# Antibody Fv variants against a Cro/Cl family transcriptional regulator

A site that mixes exposed hydrocarbon with charges of both signs asks a binder to cover the first without stranding the second. The Cro/Cl family transcriptional regulator from Nevskiales posed this problem: its helices presented leucines beside arginines, a lysine and a histidine, while a neighbouring loop carried aspartates.

Target sequence: MIKSQLAIRMAERRIKIIDVVRATDIDRSTVTKLYHDKLKHLDLGALHKLCLLFGCNVEGIIRFETDEKGKGDDNA

Starting Fv: VH: QVQLVQSGAEVKKPGASVKVSCKASGYTITDSMISWVRQAPGQGLEWMGVIRKDGSTEYAQKLQGRVTMTTDTSTSTAYMELRSLRSDDTAVYYCARRYVFYFDVWGQGTTVTVSS VL: DIQMTQSPSSLSASVGDRVTITCRASEDLLHELSWYQQKPGKAPKLLIYAASNLQTGVPSRFSGSGSGTDFTLTISSLQPEDFATYYCQQAWGGWTFGQGTKLEIK

The predicted pose of the binder on its target:
């Protein structure tokens, strides 16, 4: 499944959701849902901005995890 | 082509105000953040502030209280107003499109001269 | 505010020379450092973003390197059109530009 890493990146820098919104101009609802691993659709422009902000590749923001039963909440 | 086109040169007296416009073409100005940067004659670049997509602003501390940045969606134009002008406000004023932490598109600049 | 110091403030060089300009920050910027070129009477032009990424349309003779507090802009073989002033810029804490490096023809 695909799992958000945004909360981890934000914790490493000690920044809040509003700081990400202000830096990237991504809609607050989108950042909030991604932070809580509840986003269904992420456009590539938003993903690009997040990778720039955190200085990471795509796997730093969203990550494929091996299939283990437990967190089956994919709102795709 | 994405372009930012600014209003023409201005000559002002101390104490007056100036309002510089920055019209976007090739994209909609409210789809991005616009920053303003100025450059005094023979000097470096000085960031003045930003207006974000949601209309929120952040200004350089030294200009707080004297500057206002706005946008007009219907004309795809950003504005910067600087009040209570002083001679050391003489500069070229640039608008620039912000992308996260850098400026990828710049206006041609507007010369503002403040002299008595 | 984060202080940005460029070195040198000016230099003279000949066409074909390798040129190196440095930018030092008073705080760790990670990768949030960009380089701009400005010719007289013209607006600045983005060359390098995020320390080392070449902007589209910028010649490959330009390169950026560094992270943290020390950053370098390199022009591998100087061309006549490269005589300009170069600025670094950070956005980690506030928004500041270096004081500029004027590159002149020798």
């Amino acid at each position: 499944m695909i799992k958000s890493q945004l909360a981890i990146r934000m914790a490493e820098r000690r920044i809040k959701i509003i700081d990400v919104v202000r830096a990237t101009d991504i809609d607050r609802s989108t950042v909030t849902k991604l932070y809580h691993d509840k986003l269904k659709h992420l456009d590539l422009g938003a993903l690009h901005k997040l990778c720039l902000l955190f200085g990471c590749n795509v796997e730093g923001i969203i990550r494929f995890e091996t299939d283990e039963k437990g967190k089956g909440d994919d709102n795709a | 082509q994405v372009q930012l086109v600014q209003s023409g040169a201005e000559v002002k007296k101390p104490g007056a105000s100036v309002k510089v416009s920055c019209k976007a073409s090739g994209y909609t100005i409210t789809d991005s953040m616009i920053s303003w940067v100025r450059q005094a004659p023979g000097q470096g670049l000085e960031w003045m502030g930003v207006i974000r997509k949601d209309g929120s602003t952040e200004y350089a501390q030294k200009l707080q209280g004297r500057v206002t940045m706005t946008t007009d969606t219907s004309t795809s134009t950003a504005y910067m107003e600087l009040r209570s002008l002083r001679s050391d406000d003489t500069a070229v004023y640039y608008c620039a499109r912000r992308y996260v932490f850098y400026f990828d598109v710049w206006g041609q600049g507007t010369t503002v001269t403040v002299s008595s | 505010d984060i202080q940005m110091t460029q070195s040198p403030s000016s230099l003279s060089a000949s066409v074909g020379d390798r040129v190196t300009i440095t930018c030092r920050a008073s705080e760790d910027l990670l990768h949030e450092l960009s380089w701009y070129q400005q010719k007289p009477g013209k607006a600045p032009k983005l060359l390098i973003y995020a320390a080392s990424n070449l902007q589209t349309g910028v010649p490959s003779r330009f390169s950026g390197s560094g992270s943290g507090t020390d950053f370098t802009l390199t022009i591998s073989s100087l061309q006549p059109e490269d005589f300009a002033t170069y600025y670094c810029q950070q956005a980690w804490g506030g928004w500041t530009f270096g004081q500029g490096t004027k590159l002149e023809i020798k």

All structures and binding outcomes described here came from computation, not measurement. Binder residues are marked HC (heavy chain) or LC (light chain), and unmarked residues belong to the target. Numbering is sequential along each chain. Each variant was built on and compared with the incumbent, the best design up to that point.

## LC Glu32Leu

The binder bearing LC Glu32Leu was predicted to engage the target more tightly than the starting design, and became the incumbent. This CDR-L1 position exchanged a salt bridge with target Arg13 for glancing contacts with Arg13, Leu52 and Leu53. Beside the target's leucines, a nonpolar side chain probably fitted better than a carboxylate, which is costly to strip of water.

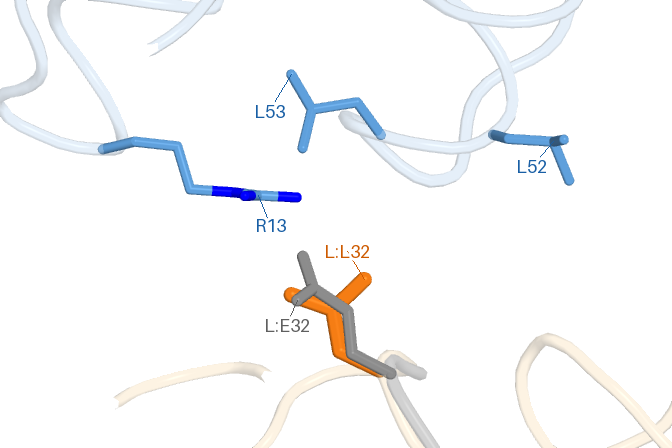
LC Glu32Leu, with the old side chain in gray, the new in orange, and target Arg13, Leu52 and Leu53 in blue. The close-ups each come from a single predicted structure, whose polar contacts are dashed; the discussion ignores those that don't recur across predictions.

## HC Ile34Leu

Benchmarked against the incumbent, the HC Ile34Leu variant ranked about equally for predicted binding and was not kept. Neither isomer at this CDR-H1 position made lasting contact with the target.

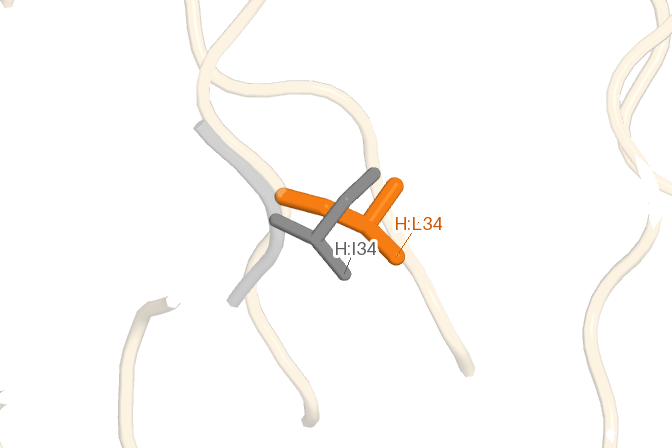
HC Ile34Leu, with no target residue near enough to draw.

## LC Asn53Arg + LC Trp95Phe

Predicted binding after LC Asn53Arg + LC Trp95Phe improved, and both replacements were carried forward. Neither position, in CDR-L2 and CDR-L3 respectively, touched the target consistently before or after. The contacts did not explain the gain, and neither replacement could be credited alone.

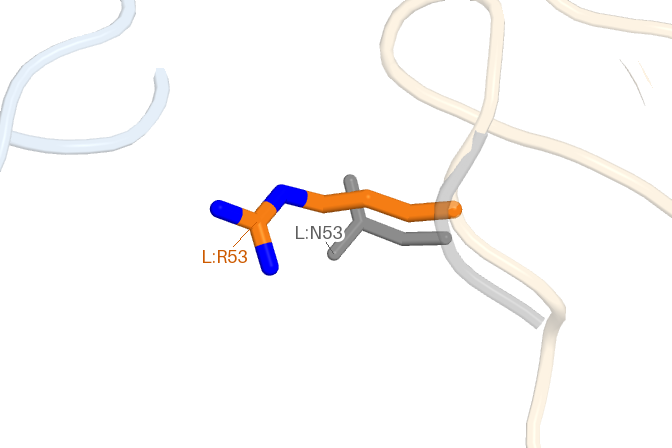
LC Asn53Arg, with no target residue in drawing range.

## HC Met33Trp + LC Tyr49Thr

With HC Met33Trp + LC Tyr49Thr, the binder was predicted to hold the target far less tightly than the incumbent. The CDR-H1 tryptophan lay against target Asp25 as methionine had, but the framework threonine lost the tyrosine's contact with Leu52. The pose shifted, adding contacts with Thr24 and Leu53 while breaking hydrogen bonds from HC Arg52 to Arg22 and from the HC Lys53 backbone to Asp25. Either replacement could have been responsible, and both were dropped.

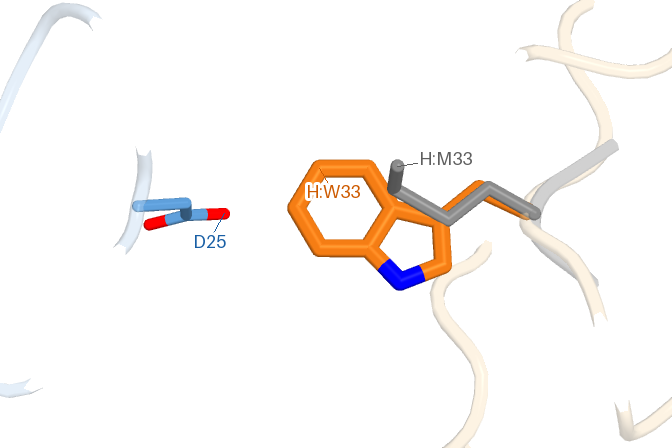
HC Met33Trp beside target Asp25, with the old binder laid onto the new pose.

## LC Leu32Phe

The LC Leu32Phe variant ranked about level with the incumbent for computed binding, so leucine stayed. The ring rested against target Arg13 and Leu53, which leucine had only grazed. Once this position was nonpolar, more bulk apparently added little.

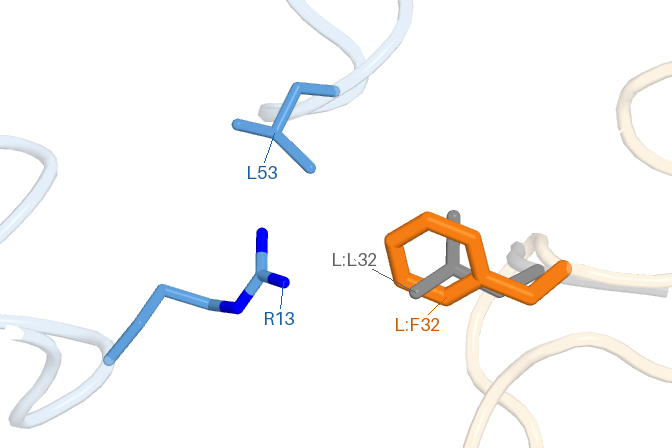
LC Leu32Phe with target Arg13 and Leu53.

## LC Trp92Gly

Modelled binding improved after LC Trp92Gly, and this variant became the incumbent. The CDR-L3 tryptophan had leaned on target Arg13, whereas glycine made no persistent contact. That loss did not explain the gain, although relief of crowding or loop strain was one possibility.

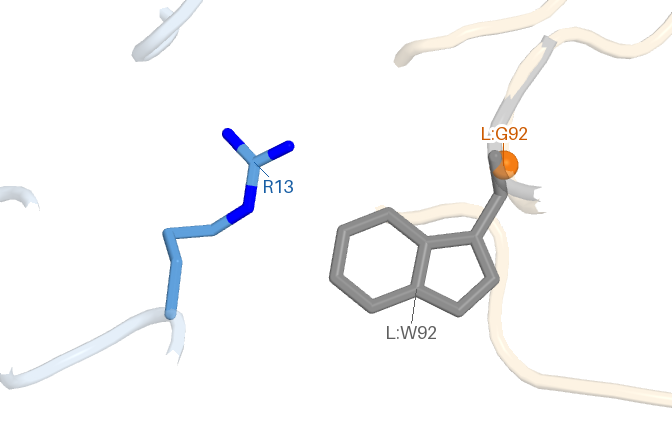
LC Trp92Gly with target Arg13.

## HC Arg52Asn

The binder bearing HC Arg52Asn was expected to engage less tightly than the incumbent and was set aside. Despite their like charges, the CDR-H2 arginine had lain against target Arg22 and hydrogen-bonded to its backbone. Asparagine scarcely reached Arg22, and HC Lys53 lost its bond to the Asp25 backbone. Arginine's reach seemed to outweigh the repulsion.

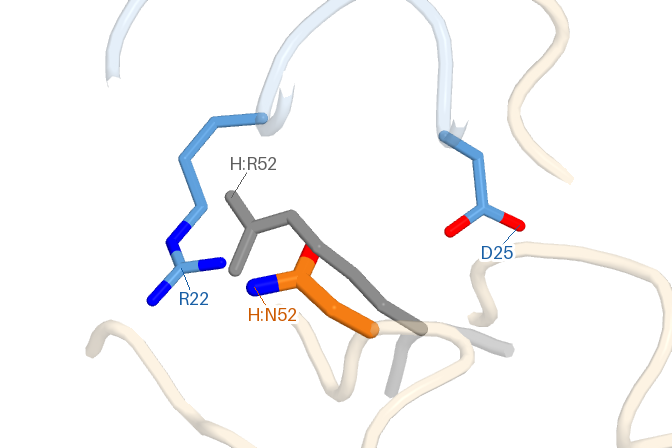
HC Arg52Asn with target Arg22 and Asp25.

## HC Arg98Ile

Against the incumbent, HC Arg98Ile ranked lower for predicted binding and was not kept. The CDR-H3 arginine had brushed target Arg22 and Ala23; isoleucine made no stable contact. Nearby, HC Met33 rearranged and HC Asp54 gained a salt bridge with Arg22, but HC Arg52 and HC Lys53 lost hydrogen bonds to Arg22 and Asp25. HC Arg98 may therefore have helped position its neighbours.

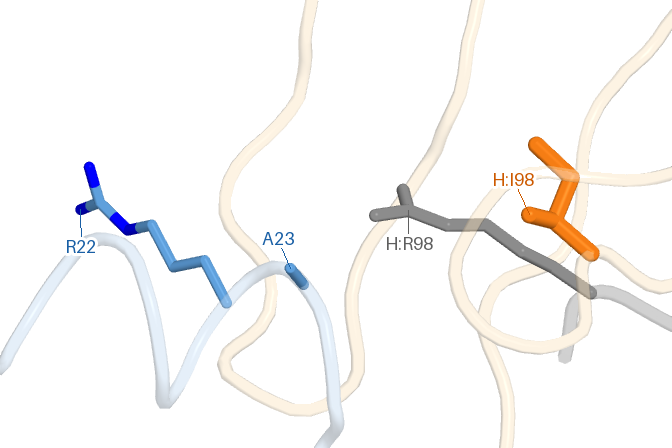
HC Arg98Ile with target Arg22 and Ala23.

## HC Tyr102Ser

Computed binding fell sharply after HC Tyr102Ser, and tyrosine stayed. Its ring in CDR-H3 had covered target Leu52, which serine did not reach. HC Val100 picked up contact with Leu52, but was apparently a poor substitute for a broad aromatic face.

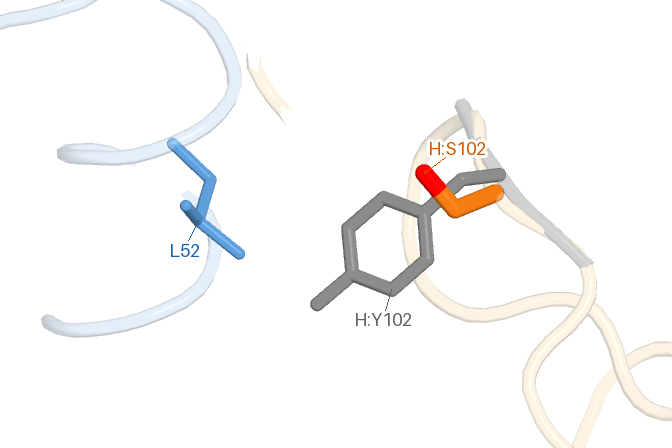
HC Tyr102Ser with target Leu52.

## HC Met33Phe + HC Tyr99Leu

The binder carrying HC Met33Phe + HC Tyr99Leu was predicted to engage far less tightly than the incumbent and was discarded. Phenylalanine spread across target Arg22 to Asp25, where methionine had met only Asp25. In CDR-H3, leucine kept the tyrosine's contacts with Lys49 and Leu52 but lost His48, including the hydrogen bond. CDR-H2 also lost bonds to the target backbone. The cost could not be assigned to either replacement.

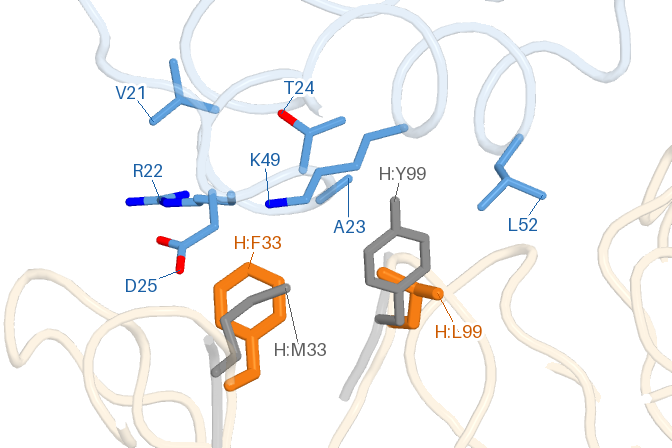
HC Met33Phe + HC Tyr99Leu with target Val21 to Asp25, Lys49 and Leu52.

## HC Val100Gly + LC His31Leu

The HC Val100Gly + LC His31Leu variant ranked far below the incumbent for predicted binding and was dropped. The valine had sat against target Lys49 and Leu53. The histidine had touched Phe54 and Gly55 and hydrogen-bonded to the backbone of Leu52, Leu53 and Gly55, which a leucine side chain cannot do. The variant could not be placed reliably on the target, leaving its contacts unknown.

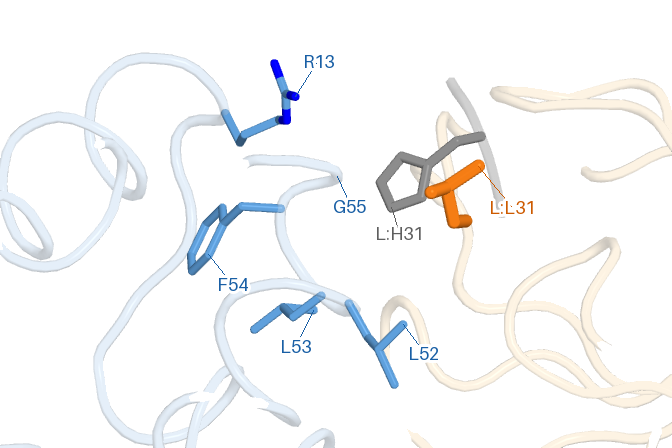
LC His31Leu with target Arg13 and Leu52 to Gly55.

## HC Arg52Asp + HC Arg98Gln

Predicted binding was reduced after HC Arg52Asp + HC Arg98Gln, so both arginines stayed. Aspartate gave up the hydrogen bond to target Arg22 and sat near the like charge of Asp25, while glutamine lost the light contacts with Arg22 and Ala23. Repulsion may have contributed, though each position had already proved sensitive alone.

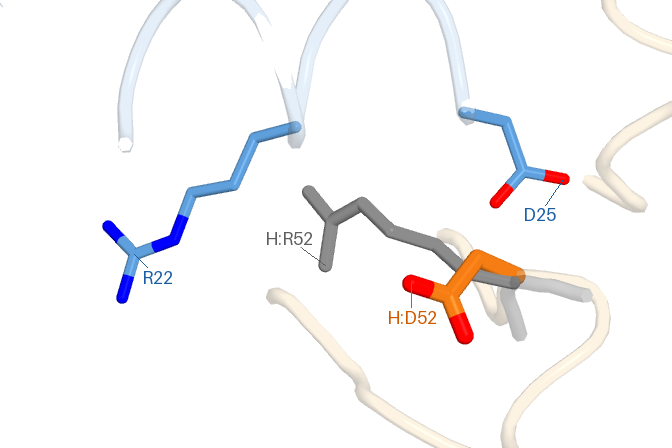
HC Arg52Asp with target Arg22 and Asp25.

## HC Phe101Tyr

With HC Phe101Tyr, the binder was modelled as engaging less tightly than the incumbent, which stood. Both rings at this CDR-H3 position met target Leu52, and HC Val100 gained contact there, so the contacts offered no clear cause. The added hydroxyl may have been poorly accommodated beside a nonpolar surface.

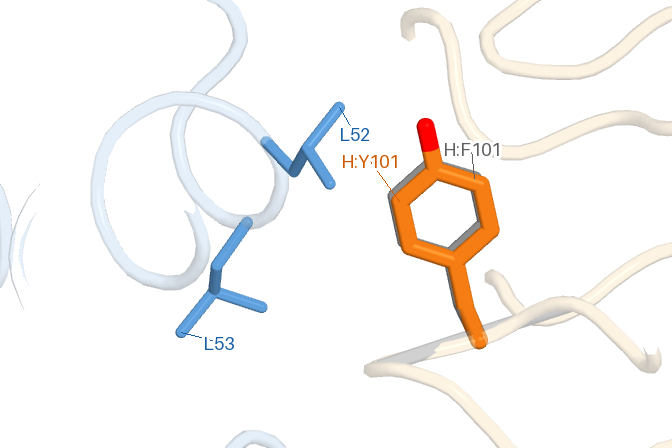
HC Phe101Tyr with target Leu52 and Leu53.

## HC Arg52Asp + HC Tyr102Gly

Benchmarked against the incumbent, HC Arg52Asp + HC Tyr102Gly ranked far lower for computed binding and was rejected. In a shifted pose, the aspartate and HC Glu58 formed salt bridges with target Arg22. However, glycine lost the tyrosine's contact with Leu52, HC Tyr99 lost its hydrogen bond to His48, and the HC Lys53 backbone released Asp25. Given the earlier serine variant, removing the ring plausibly accounted for much of the loss.

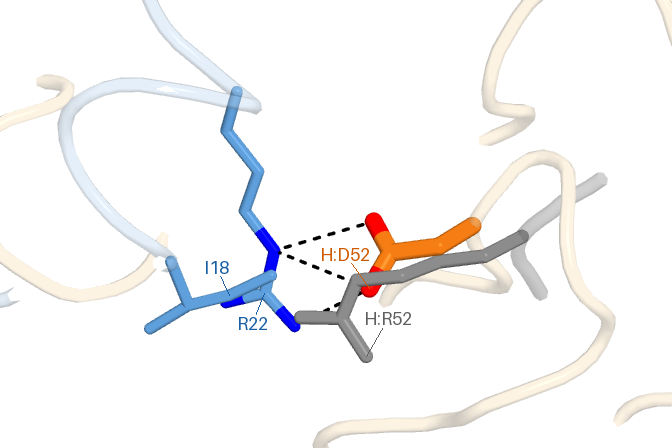
HC Arg52Asp with target Ile18 and Arg22, the old binder superposed on the new pose.

## LC Leu30Phe

Predicted binding after LC Leu30Phe was essentially unchanged, and the incumbent stayed. Both side chains at this CDR-L1 position rested on target Arg13, suggesting that either nonpolar surface served.

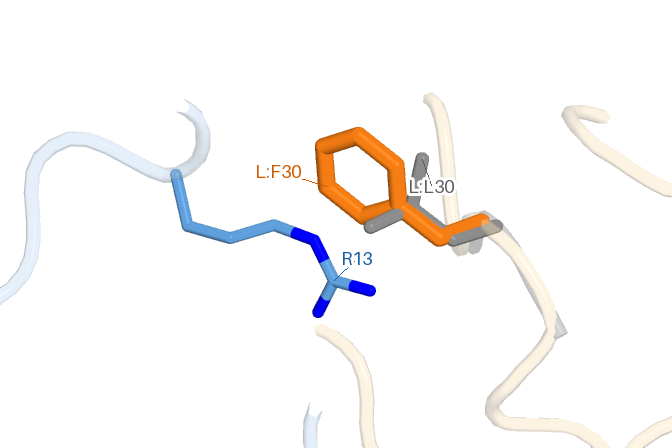
LC Leu30Phe with target Arg13.

## HC Lys53Ile + HC Tyr99Lys

The binder bearing HC Lys53Ile + HC Tyr99Lys was predicted to engage far less tightly than the incumbent and was not kept. Isoleucine touched target Asp25 but forfeited the hydrogen bonds there and a salt bridge with Asp27. The new lysine lost the tyrosine's hold on His48, Lys49 and Leu52, perhaps repelled by Lys49, and HC Tyr102 also left Leu52. The two effects could not be separated.

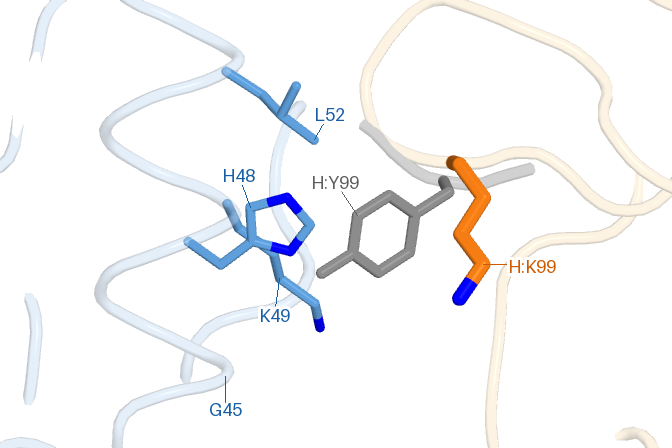
HC Tyr99Lys with target Gly45, His48, Lys49 and Leu52.

## LC Leu32Ser

The LC Leu32Ser variant ranked far below the incumbent for modelled binding, so leucine remained. Its faint contacts with target Arg13 and Leu53 disappeared with serine, as did the hydrogen bond from LC His31 to the Gly55 backbone. Together with the glutamate and phenylalanine results, this suggested a need for nonpolar bulk.

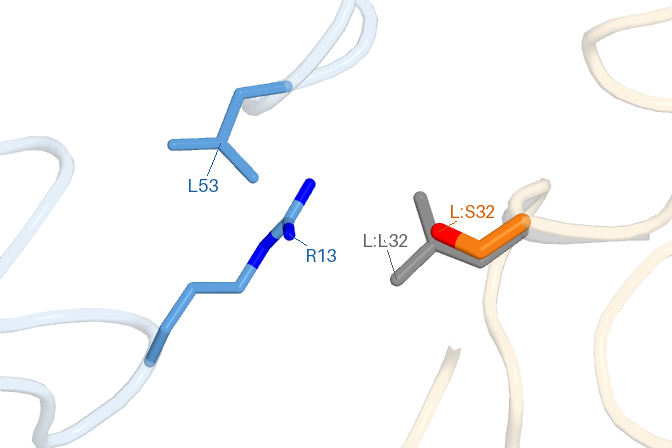
LC Leu32Ser with target Arg13 and Leu53.

## HC Phe101Asn

Computed binding dropped steeply after HC Phe101Asn, and phenylalanine was retained. Asparagine traded ring packing against target Leu52 for a hydrogen bond to its backbone, and HC Lys53 lost its salt bridge with Asp27. As with tyrosine, added polarity seemed unwelcome here.

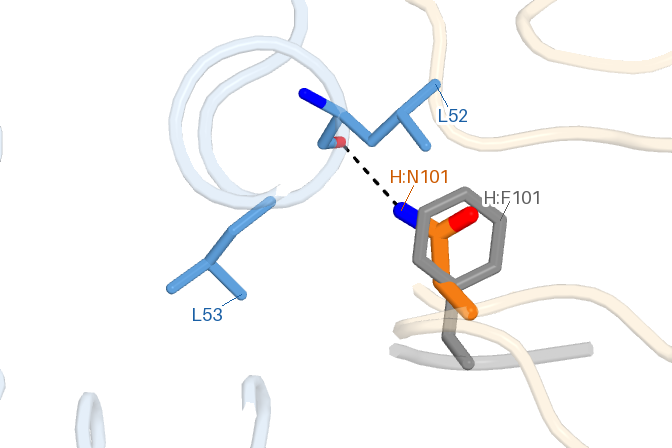
HC Phe101Asn with target Leu52 and Leu53.

## LC Glu32Leu + LC Asn53Arg + LC Trp92Gly + LC Trp95Phe

The best design overall carried these four replacements and an unchanged heavy chain. It ranked far above the start for predicted binding, with a confidently modelled interface.

Final Fv: VH: QVQLVQSGAEVKKPGASVKVSCKASGYTITDSMISWVRQAPGQGLEWMGVIRKDGSTEYAQKLQGRVTMTTDTSTSTAYMELRSLRSDDTAVYYCARRYVFYFDVWGQGTTVTVSS VL: DIQMTQSPSSLSASVGDRVTITCRASEDLLHLLSWYQQKPGKAPKLLIYAASRLQTGVPSRFSGSGSGTDFTLTISSLQPEDFATYYCQQAGGGFTFGQGTKLEIK

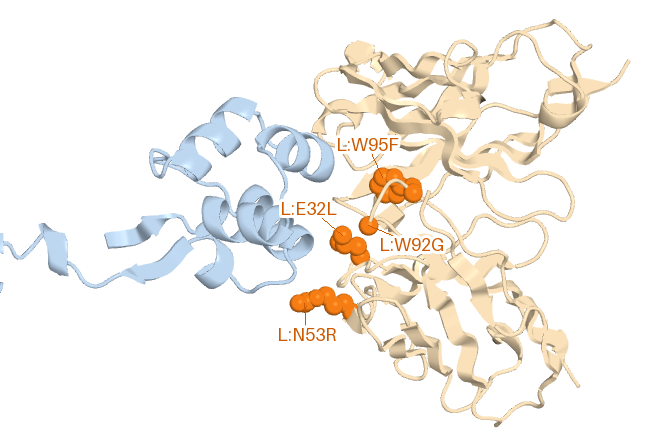
The whole final complex, with the target pale blue, the binder pale orange and side chains that differ from the start as orange spheres.

The predictions favored a nonpolar cover over target Leu52 and Leu53, supplied by HC Tyr99, HC Val100, HC Phe101, HC Tyr102 and LC Tyr49. The clearest evidence was for phenylalanine at HC 101 and a large ring at HC 102; the other three were changed only in pairs. Alongside them, LC 32 did best with leucine or phenylalanine.

Around that patch, the favored designs kept hydrogen bonds to the target backbone: HC Arg52 at Arg22, HC Lys53 at Asp25, and LC His31 at the helix end by Gly55. They also kept HC Tyr99 bonded to His48, HC Lys53 paired with Asp27, and arginine at HC 98 despite its slight contact. Near Arg13, LC 30 accepted leucine or phenylalanine, and glycine was preferred to tryptophan at LC 92.

The predictions argued against shrinking the CDR-H3 rings, adding polarity at HC 101 or LC 32, and removing HC Arg52 merely because a like charge lay nearby. New salt bridges and hydrogen bonds did not rescue variants that gave up ring contact with Leu52.